# Nanobody variants against a bacterial DUF971 protein

The target is a bacterial DUF971 domain-containing protein: MTLGKSKTPVIKSLHEVGSYAVGVQWSDGHDSIYPLENLRRFCPCDSCRGNVQGELPQASKRLRQFSRLGAQGVFLGWGDGHETLYTTHQLRELCRCAYCVTEPERPITGG

The starting nanobody, numbered sequentially rather than by an antibody scheme: QWQLVESGGGLVQAGGSLRLSCTASGFTGHIHVTGWYRQTAGNEREWVAFISKPGATQYADSVKGRFTISRDNAKNTVYLQMNSLKPEDTAVYYCAAFLIPPGSRTDYAEPYWGQGTPVTVSS

Predicted starting complex, target first:
Amino acid sequence: MTLGKSKTPVIKSLHEVGSYAVGVQWSDGHDSIYPLENLRRFCPCDSCRGNVQGELPQASKRLRQFSRLGAQGVFLGWGDGHETLYTTHQLRELCRCAYCVTEPERPITGG
Amino acid sequence: QWQLVESGGGLVQAGGSLRLSCTASGFTGHIHVTGWYRQTAGNEREWVAFISKPGATQYADSVKGRFTISRDNAKNTVYLQMNSLKPEDTAVYYCAAFLIPPGSRTDYAEPYWGQGTPVTVSS
């Protein structure tokens, strides 16, 4: 059931999709699937700066732990010990579902 | 038993600065993310900033460039340096701890709240 719109949609659920992706159900009825490799490559921390290039070892793109942080953030811990902290806004900007990629005004960024 | 204790709030003129502290008294080692939130009367708590244990940070757009979150692990303390304060920053500021045990795979980490420290920014 899609609730009414808000200026910043909230995450209703966060779950693993197979062994290769994370799924996010949003308050506006939008469903996102994020490949783990993309979540790692777009990590916004100061070292990664949203632009991890090159070959990634398998441990670097395997989830070891994850959690929603209230309504505003998502924590991901990787098998190599690296940690990623996304805001809900950042995750929404990374969504590559058909709805997001077909909107003429939405940015489509790499990865 | 542990608790979060905020301090450093007060009255300041617009354009001024304050530094808030959040200390985890009796901490047992599972606080992996600490956040700052703020609340005005009649409204839901608004997220301000997150910091992870190794130091990754995120900020709400309304405070980017003005506020800085940092931590001192030896003191179990997280700070919020608030610069260029505006009247709309007036609120009670709460820190929140998110307990994420190693290896945890949970949909949701419940925040544990401090008691809050009031900040008033006069014009």

All structures and effects on binding are computed predictions, not measurements.

1. What happens when the binder takes Phe50Glu in CDR2 and Asp107Gln in CDR3? Prediction: the mutant scores far below the starting design, which remains the current lead. In that design, Phe50 rests against target Leu69, Gln72 and Gly73, while Asp107 forms a salt bridge with target Arg68 and a hydrogen bond to the backbone of target Leu14. The mutant cannot be placed reliably. A charge beside a hydrophobic residue and the loss of a charge pair could each be costly.

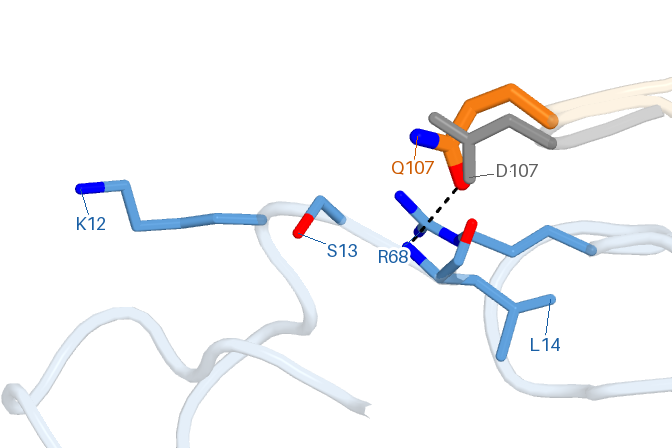
Asp107Gln near target Lys12, Ser13, Leu14 and Arg68, with the old side chain gray, the new one orange and target residues blue. Throughout, dashed lines are the polar contacts of just the one model drawn; some don't hold up in repeat predictions, and the text doesn't count them.

2. How does the binder fare with Val33Ile in CDR1 and Tyr108Ile in CDR3? Prediction: it is a better predicted binder and becomes the current lead. Val33 touches only target Leu69, whereas the longer Ile33 also reaches target Phe75. Ile108 keeps the tyrosine's contacts with target Arg68 and Gly70, and binder Phe50 loses touch with target Gly73. Fuller coverage of the hydrophobic patch may explain the gain, though neither mutation is tested alone.

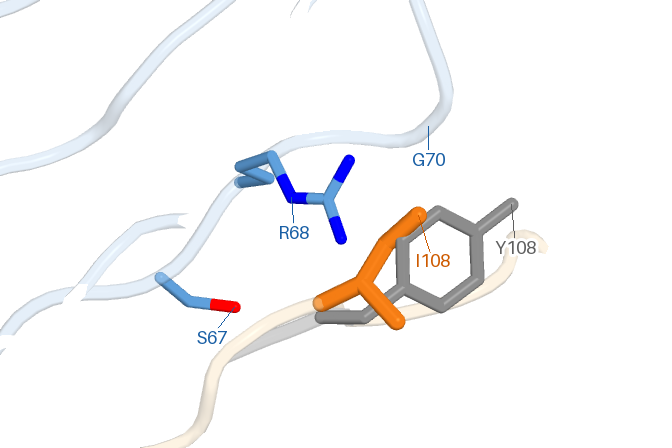
Tyr108Ile beside target Ser67, Arg68 and Gly70.

3. What does Gly103Val do in CDR3? Prediction: this mutant scores below the current lead, so glycine stays. Both residues only graze target Arg64 and Gln65, and the contacts do not explain the drop. A branched side chain may restrict a loop shape that glycine adopts easily.

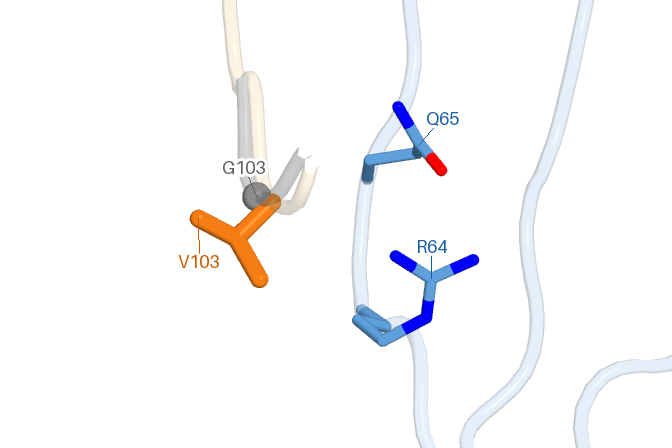
Gly103Val near target Arg64 and Gln65.

4. What if Asp107Gly removes a CDR3 side chain? Prediction: the result is a poorer predicted binder, and the current lead stands. The salt bridge to target Arg68 disappears, along with contacts to target Ser13 and Leu14, leaving Gly107 with backbone hydrogen bonds to target Phe66 and Arg68. Binder Arg105 replaces Ser104 as a backbone partner of target Phe66, and binder Phe50 loses contact with target Gln72. In this setting, the rearrangement apparently fails to repay what is lost.

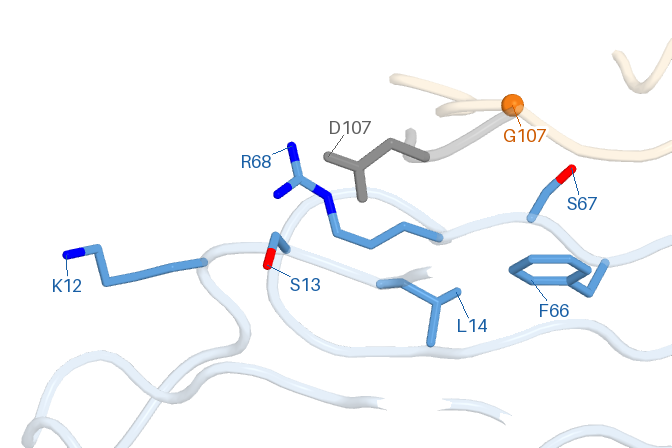
Asp107Gly with target Ser13, Leu14, Phe66 and Arg68.

5. Do Gly103Ser and Ile108Leu, both in CDR3, change the picture? Prediction: the mutant scores about level with the current lead and is not carried forward. Ser103 adds a hydrogen bond to target Arg64, and Leu108 lies against target Arg68 and Gly70 just as isoleucine does. A new hydrogen bond may bring little when it merely replaces bonds to water, although the two mutations could also offset each other.

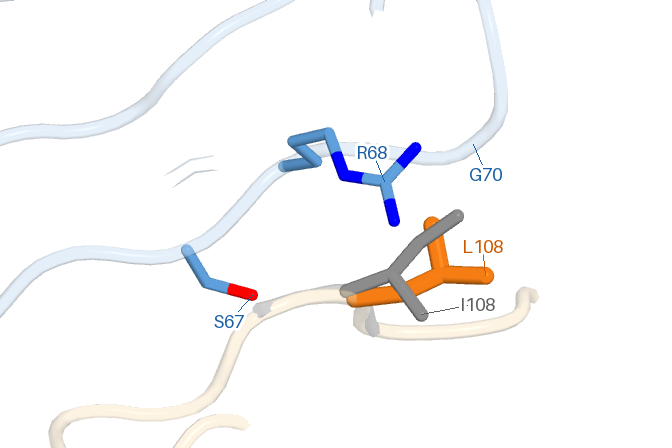
Ile108Leu beside target Ser67, Arg68 and Gly70.

6. How does His32Ile in CDR1 compare? Prediction: it scores below the current lead and is set aside. His32 lies against target Phe75 and Glu83 and hydrogen-bonds to the glutamate, while Ile32 makes no lasting contact. Binder Trp47 and Phe50 also lose their packing with target Gln72, though other contacts appear. Isoleucine's side chain cannot replace the hydrogen bond, which may help position this version of the binder.

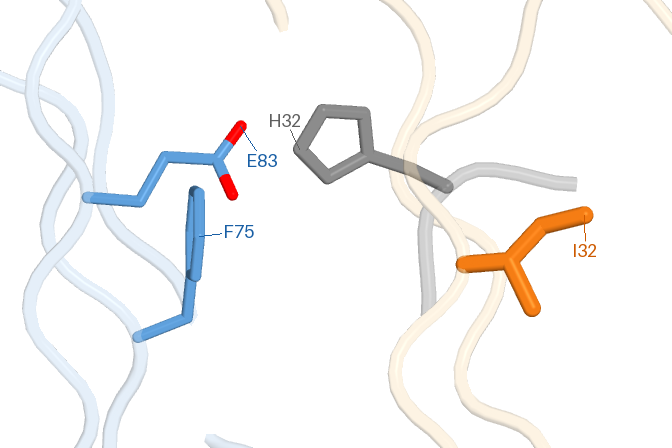
His32Ile near target Phe75 and Glu83.

7. What follows from pairing Gln58Lys in CDR2 with Arg105Thr in CDR3? Prediction: the pair makes a poorer predicted binder, and neither mutation is kept. Lys58 preserves the packing against target Leu85 and Thr87 and the hydrogen bond to target Gln90, but loses the bond to the Leu85 backbone. Thr105 still touches target Phe66, yet gives up arginine's salt bridge to target Glu16 and its bond to the backbone of target Leu63. Either set of polar losses could account for the decline.

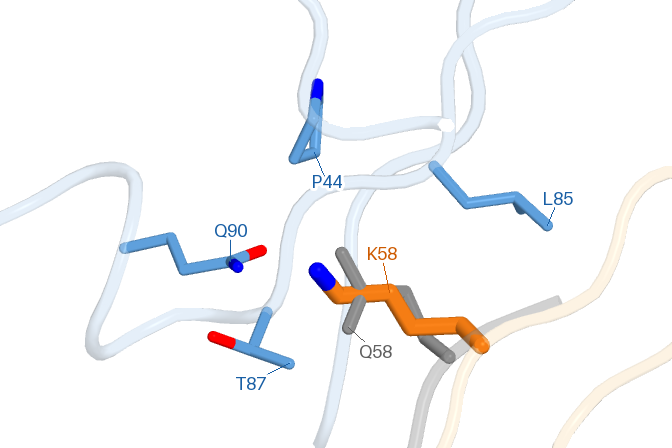
Gln58Lys among target Pro44, Leu85, Thr87 and Gln90.

8. Where do His32Val in CDR1 and Phe50Gln in CDR2 leave the binder? Prediction: it scores far below the current lead, which is retained. No dependable placement emerges, so only the old contacts offer clues: His32 meets target Phe75 and Glu83, and Phe50 meets target Leu69 and Gln72. Both mutants with a polar replacement for Phe50 fare badly, suggesting that the ring matters, but each carries a second mutation.

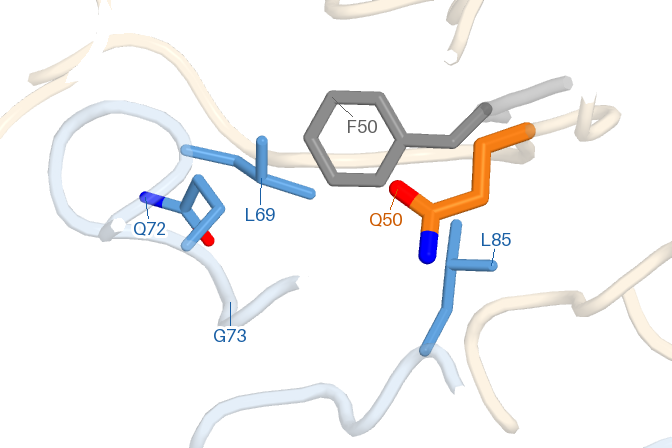
Phe50Gln with target Leu69, Gln72, Gly73 and Leu85.

9. What is the effect of Ile33Val in CDR1 together with Ser104His in CDR3? Prediction: this is a poorer predicted binder, so the current lead is unchanged. Val33 retains target Leu69 but no longer reaches target Phe75. His104 keeps serine's backbone bond to target Phe66, while nearby binder Thr106 and Asp107 lose hydrogen bonds to the target backbone. The result fits a preference for isoleucine at position 33, though a disturbed CDR3 could also be responsible.

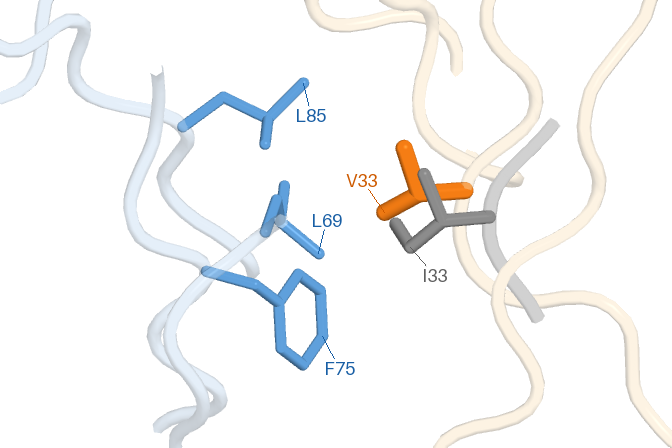
Ile33Val beside target Leu69, Phe75 and Leu85.

10. How do His32Phe in CDR1 and Ile100Trp in CDR3 work together? Prediction: the mutant scores far below the current lead and is dropped. His32 and Ile100 both lean on target Phe75, and His32 also bonds to target Glu83. Two larger rings may crowd this shared spot, but the modelled complex is too uncertain to show their contacts.

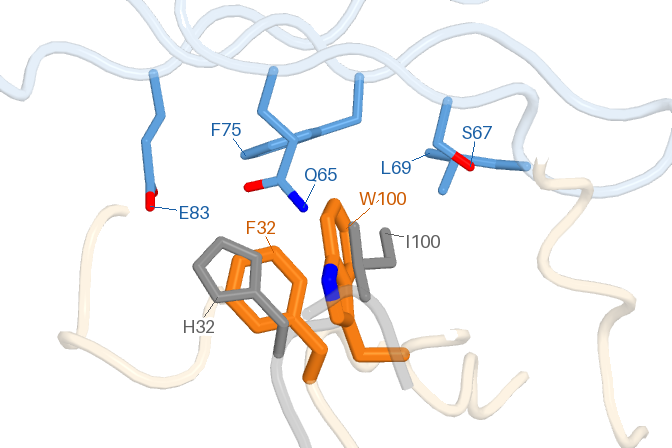
Ile100Trp and His32Phe with target Gln65, Ser67, Leu69, Phe75 and Glu83.

11. What comes of Ser52Gly in CDR2? Prediction: it gives a poorer predicted binder, and serine stays. Ser52 hydrogen-bonds to target Glu83, which glycine hardly reaches. The binder also shifts: its Ile33 and Phe50 leave target Leu69, and Phe50 settles against target Thr84 and Leu85. The small hydroxyl group seems to help hold the larger hydrophobic residues in register.

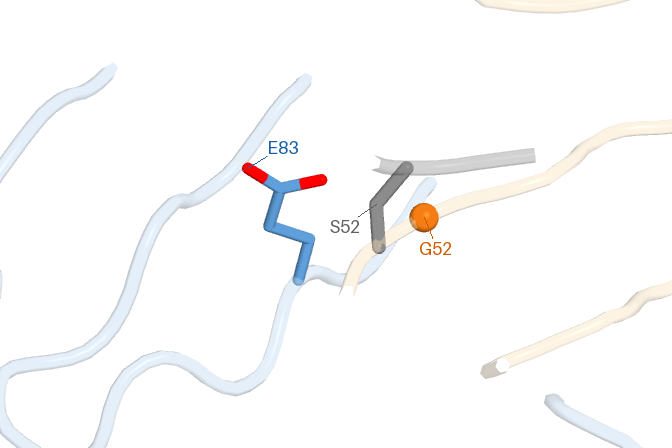
Ser52Gly near target Glu83, with the old binder laid onto the new pose.

12. What happens with Gln58Leu in CDR2 and Ile100Phe in CDR3? Prediction: the mutant is a far poorer predicted binder, and the current lead holds. Phe100 keeps isoleucine's contact with target Phe75 and adds target Ser67 and Leu69. Leu58 still lies against target Leu85 and Thr87, but cannot make glutamine's hydrogen bonds to the Leu85 backbone and target Gln90. Those lost bonds, or too much bulk at position 100, may outweigh the extra packing.

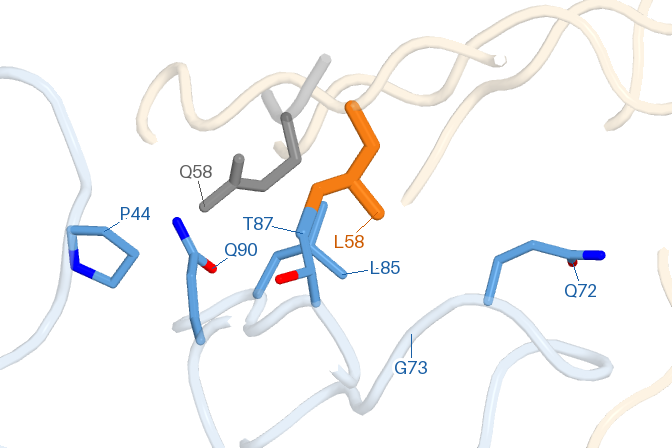
Gln58Leu among target Pro44, Gln72, Leu85, Thr87 and Gln90.

13. How does the binder respond to Pro54Arg in CDR2 and Phe98Tyr in CDR3? Prediction: the mutant scores above the current lead and takes its place. Pro54 simply rests on target Glu83. Arg54 touches both target Gly81 and Glu83, hydrogen-bonds to the Gly81 backbone, and bonds to Glu83 through its own backbone, where proline has no amide hydrogen to offer. Tyr98 meets target Leu69 as phenylalanine does. The new contacts point toward position 54, but the two contributions are not separated.

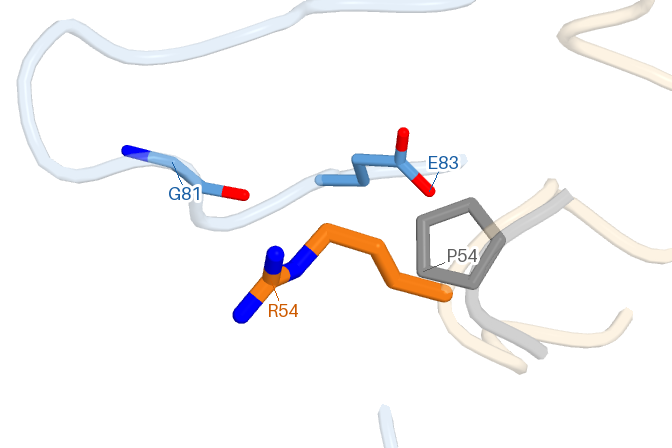
Pro54Arg beside target Gly81 and Glu83.

14. With Arg54 and Tyr98 in the binder, what does His32Ile do in CDR1? Prediction: it scores about the same as the current lead, and histidine is retained. Both side chains rest on target Phe75, and the mutant loses a hydrogen bond from binder Tyr37 to target Gln72. His32 already lacks its bond to target Glu83 in this lead, which may explain why replacing it costs less than in mutant 6.

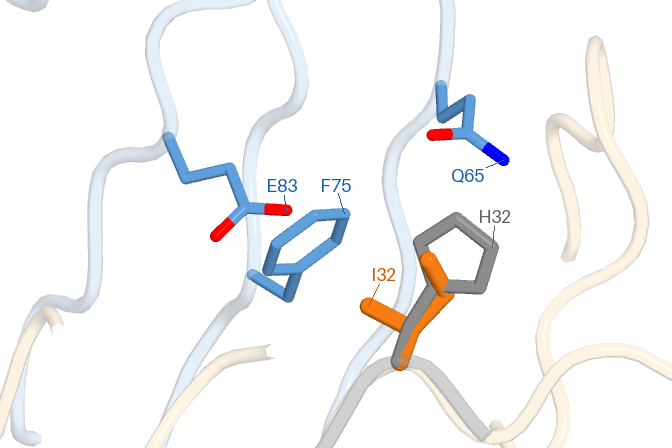
His32Ile with target Gln65, Phe75 and Glu83.

15. Where does Pro101Leu in CDR3 land? Prediction: the mutant is a comparable predicted binder and is not adopted. Either residue hydrogen-bonds to target Gln65 through its backbone, so the side chain probably contributes little to the interface.

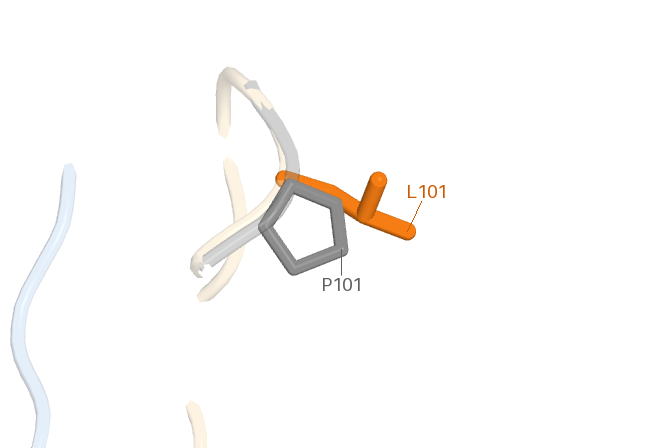
Pro101Leu, with no target residue close enough to be drawn.

16. What does Asp107Gly in CDR3 do in the current lead? Prediction: it yields a better predicted binder and is carried forward. Position 107 gives up its bonds to target Leu14 and Arg68, including the salt bridge, for a backbone bond to target Phe66. Binder Arg105 gains a backbone bond to that residue as Ser104 loses one, binder Thr106 packs against it, and binder Ile100 reaches target Gln65. Glycine may let the loop settle along this target strand. The same mutation scores below its lead in mutant 4, which lacks Arg54 and Tyr98, so its effect depends on the rest of the binder in a way the contacts only partly explain.

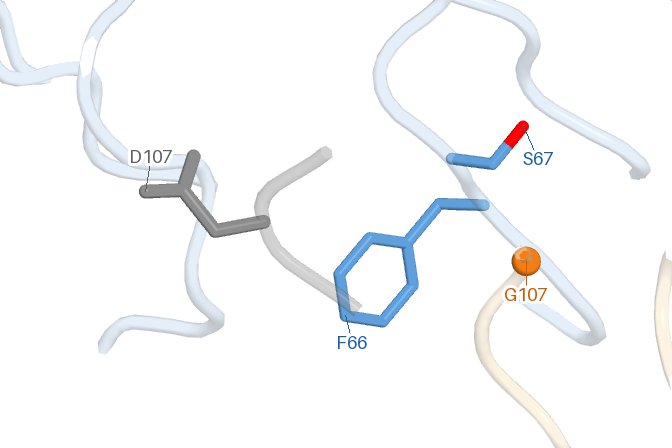
Asp107Gly near target Phe66 and Ser67, with the old binder laid onto the new pose.

The best design overall is mutant 16, which carries Val33Ile, Pro54Arg, Phe98Tyr, Asp107Gly and Tyr108Ile. It is a far better predicted binder than the start, and its interface is modelled with confidence.

Its sequence is: QWQLVESGGGLVQAGGSLRLSCTASGFTGHIHITGWYRQTAGNEREWVAFISKRGATQYADSVKGRFTISRDNAKNTVYLQMNSLKPEDTAVYYCAAYLIPPGSRTGIAEPYWGQGTPVTVSS

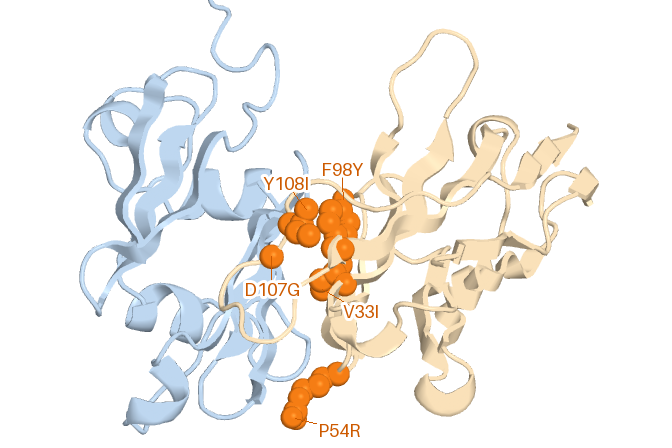
The whole final complex, with the target pale blue, the binder pale orange and the side chains that differ from the start as orange spheres.

What does this target want from a binder? The predictions favor well-fitted hydrophobic cover for target Leu69 and Phe75. Binder Ile33 spans both, Phe50 and Tyr98 meet the leucine, and His32 and Ile100 meet the phenylalanine. Alongside them, the binder's framework aromatics Tyr37 and Trp47 rest on target Gln72.

Around that patch, the favored designs supply polar partners. Binder Ser52 and Arg54 bond to target Glu83, binder Gln58 bonds to target Gln90 and the Leu85 backbone, and binder Arg105 pairs with target Glu16. The CDR3 backbone also pairs with the target strand at Phe66, with glycine at binder position 107 favored only in the design that has Arg54 and Tyr98.

The predictions argue against glycine at binder position 52 and valine at 103, and against isoleucine at 32 while histidine there bonds to target Glu83. Paired mutations give less certain warnings against polar residues at 50, aromatic rings at 100, and replacing Gln58 or Arg105. Because the same mutation can score differently as the binder changes, each preference is best read in the context of the design in which it appears.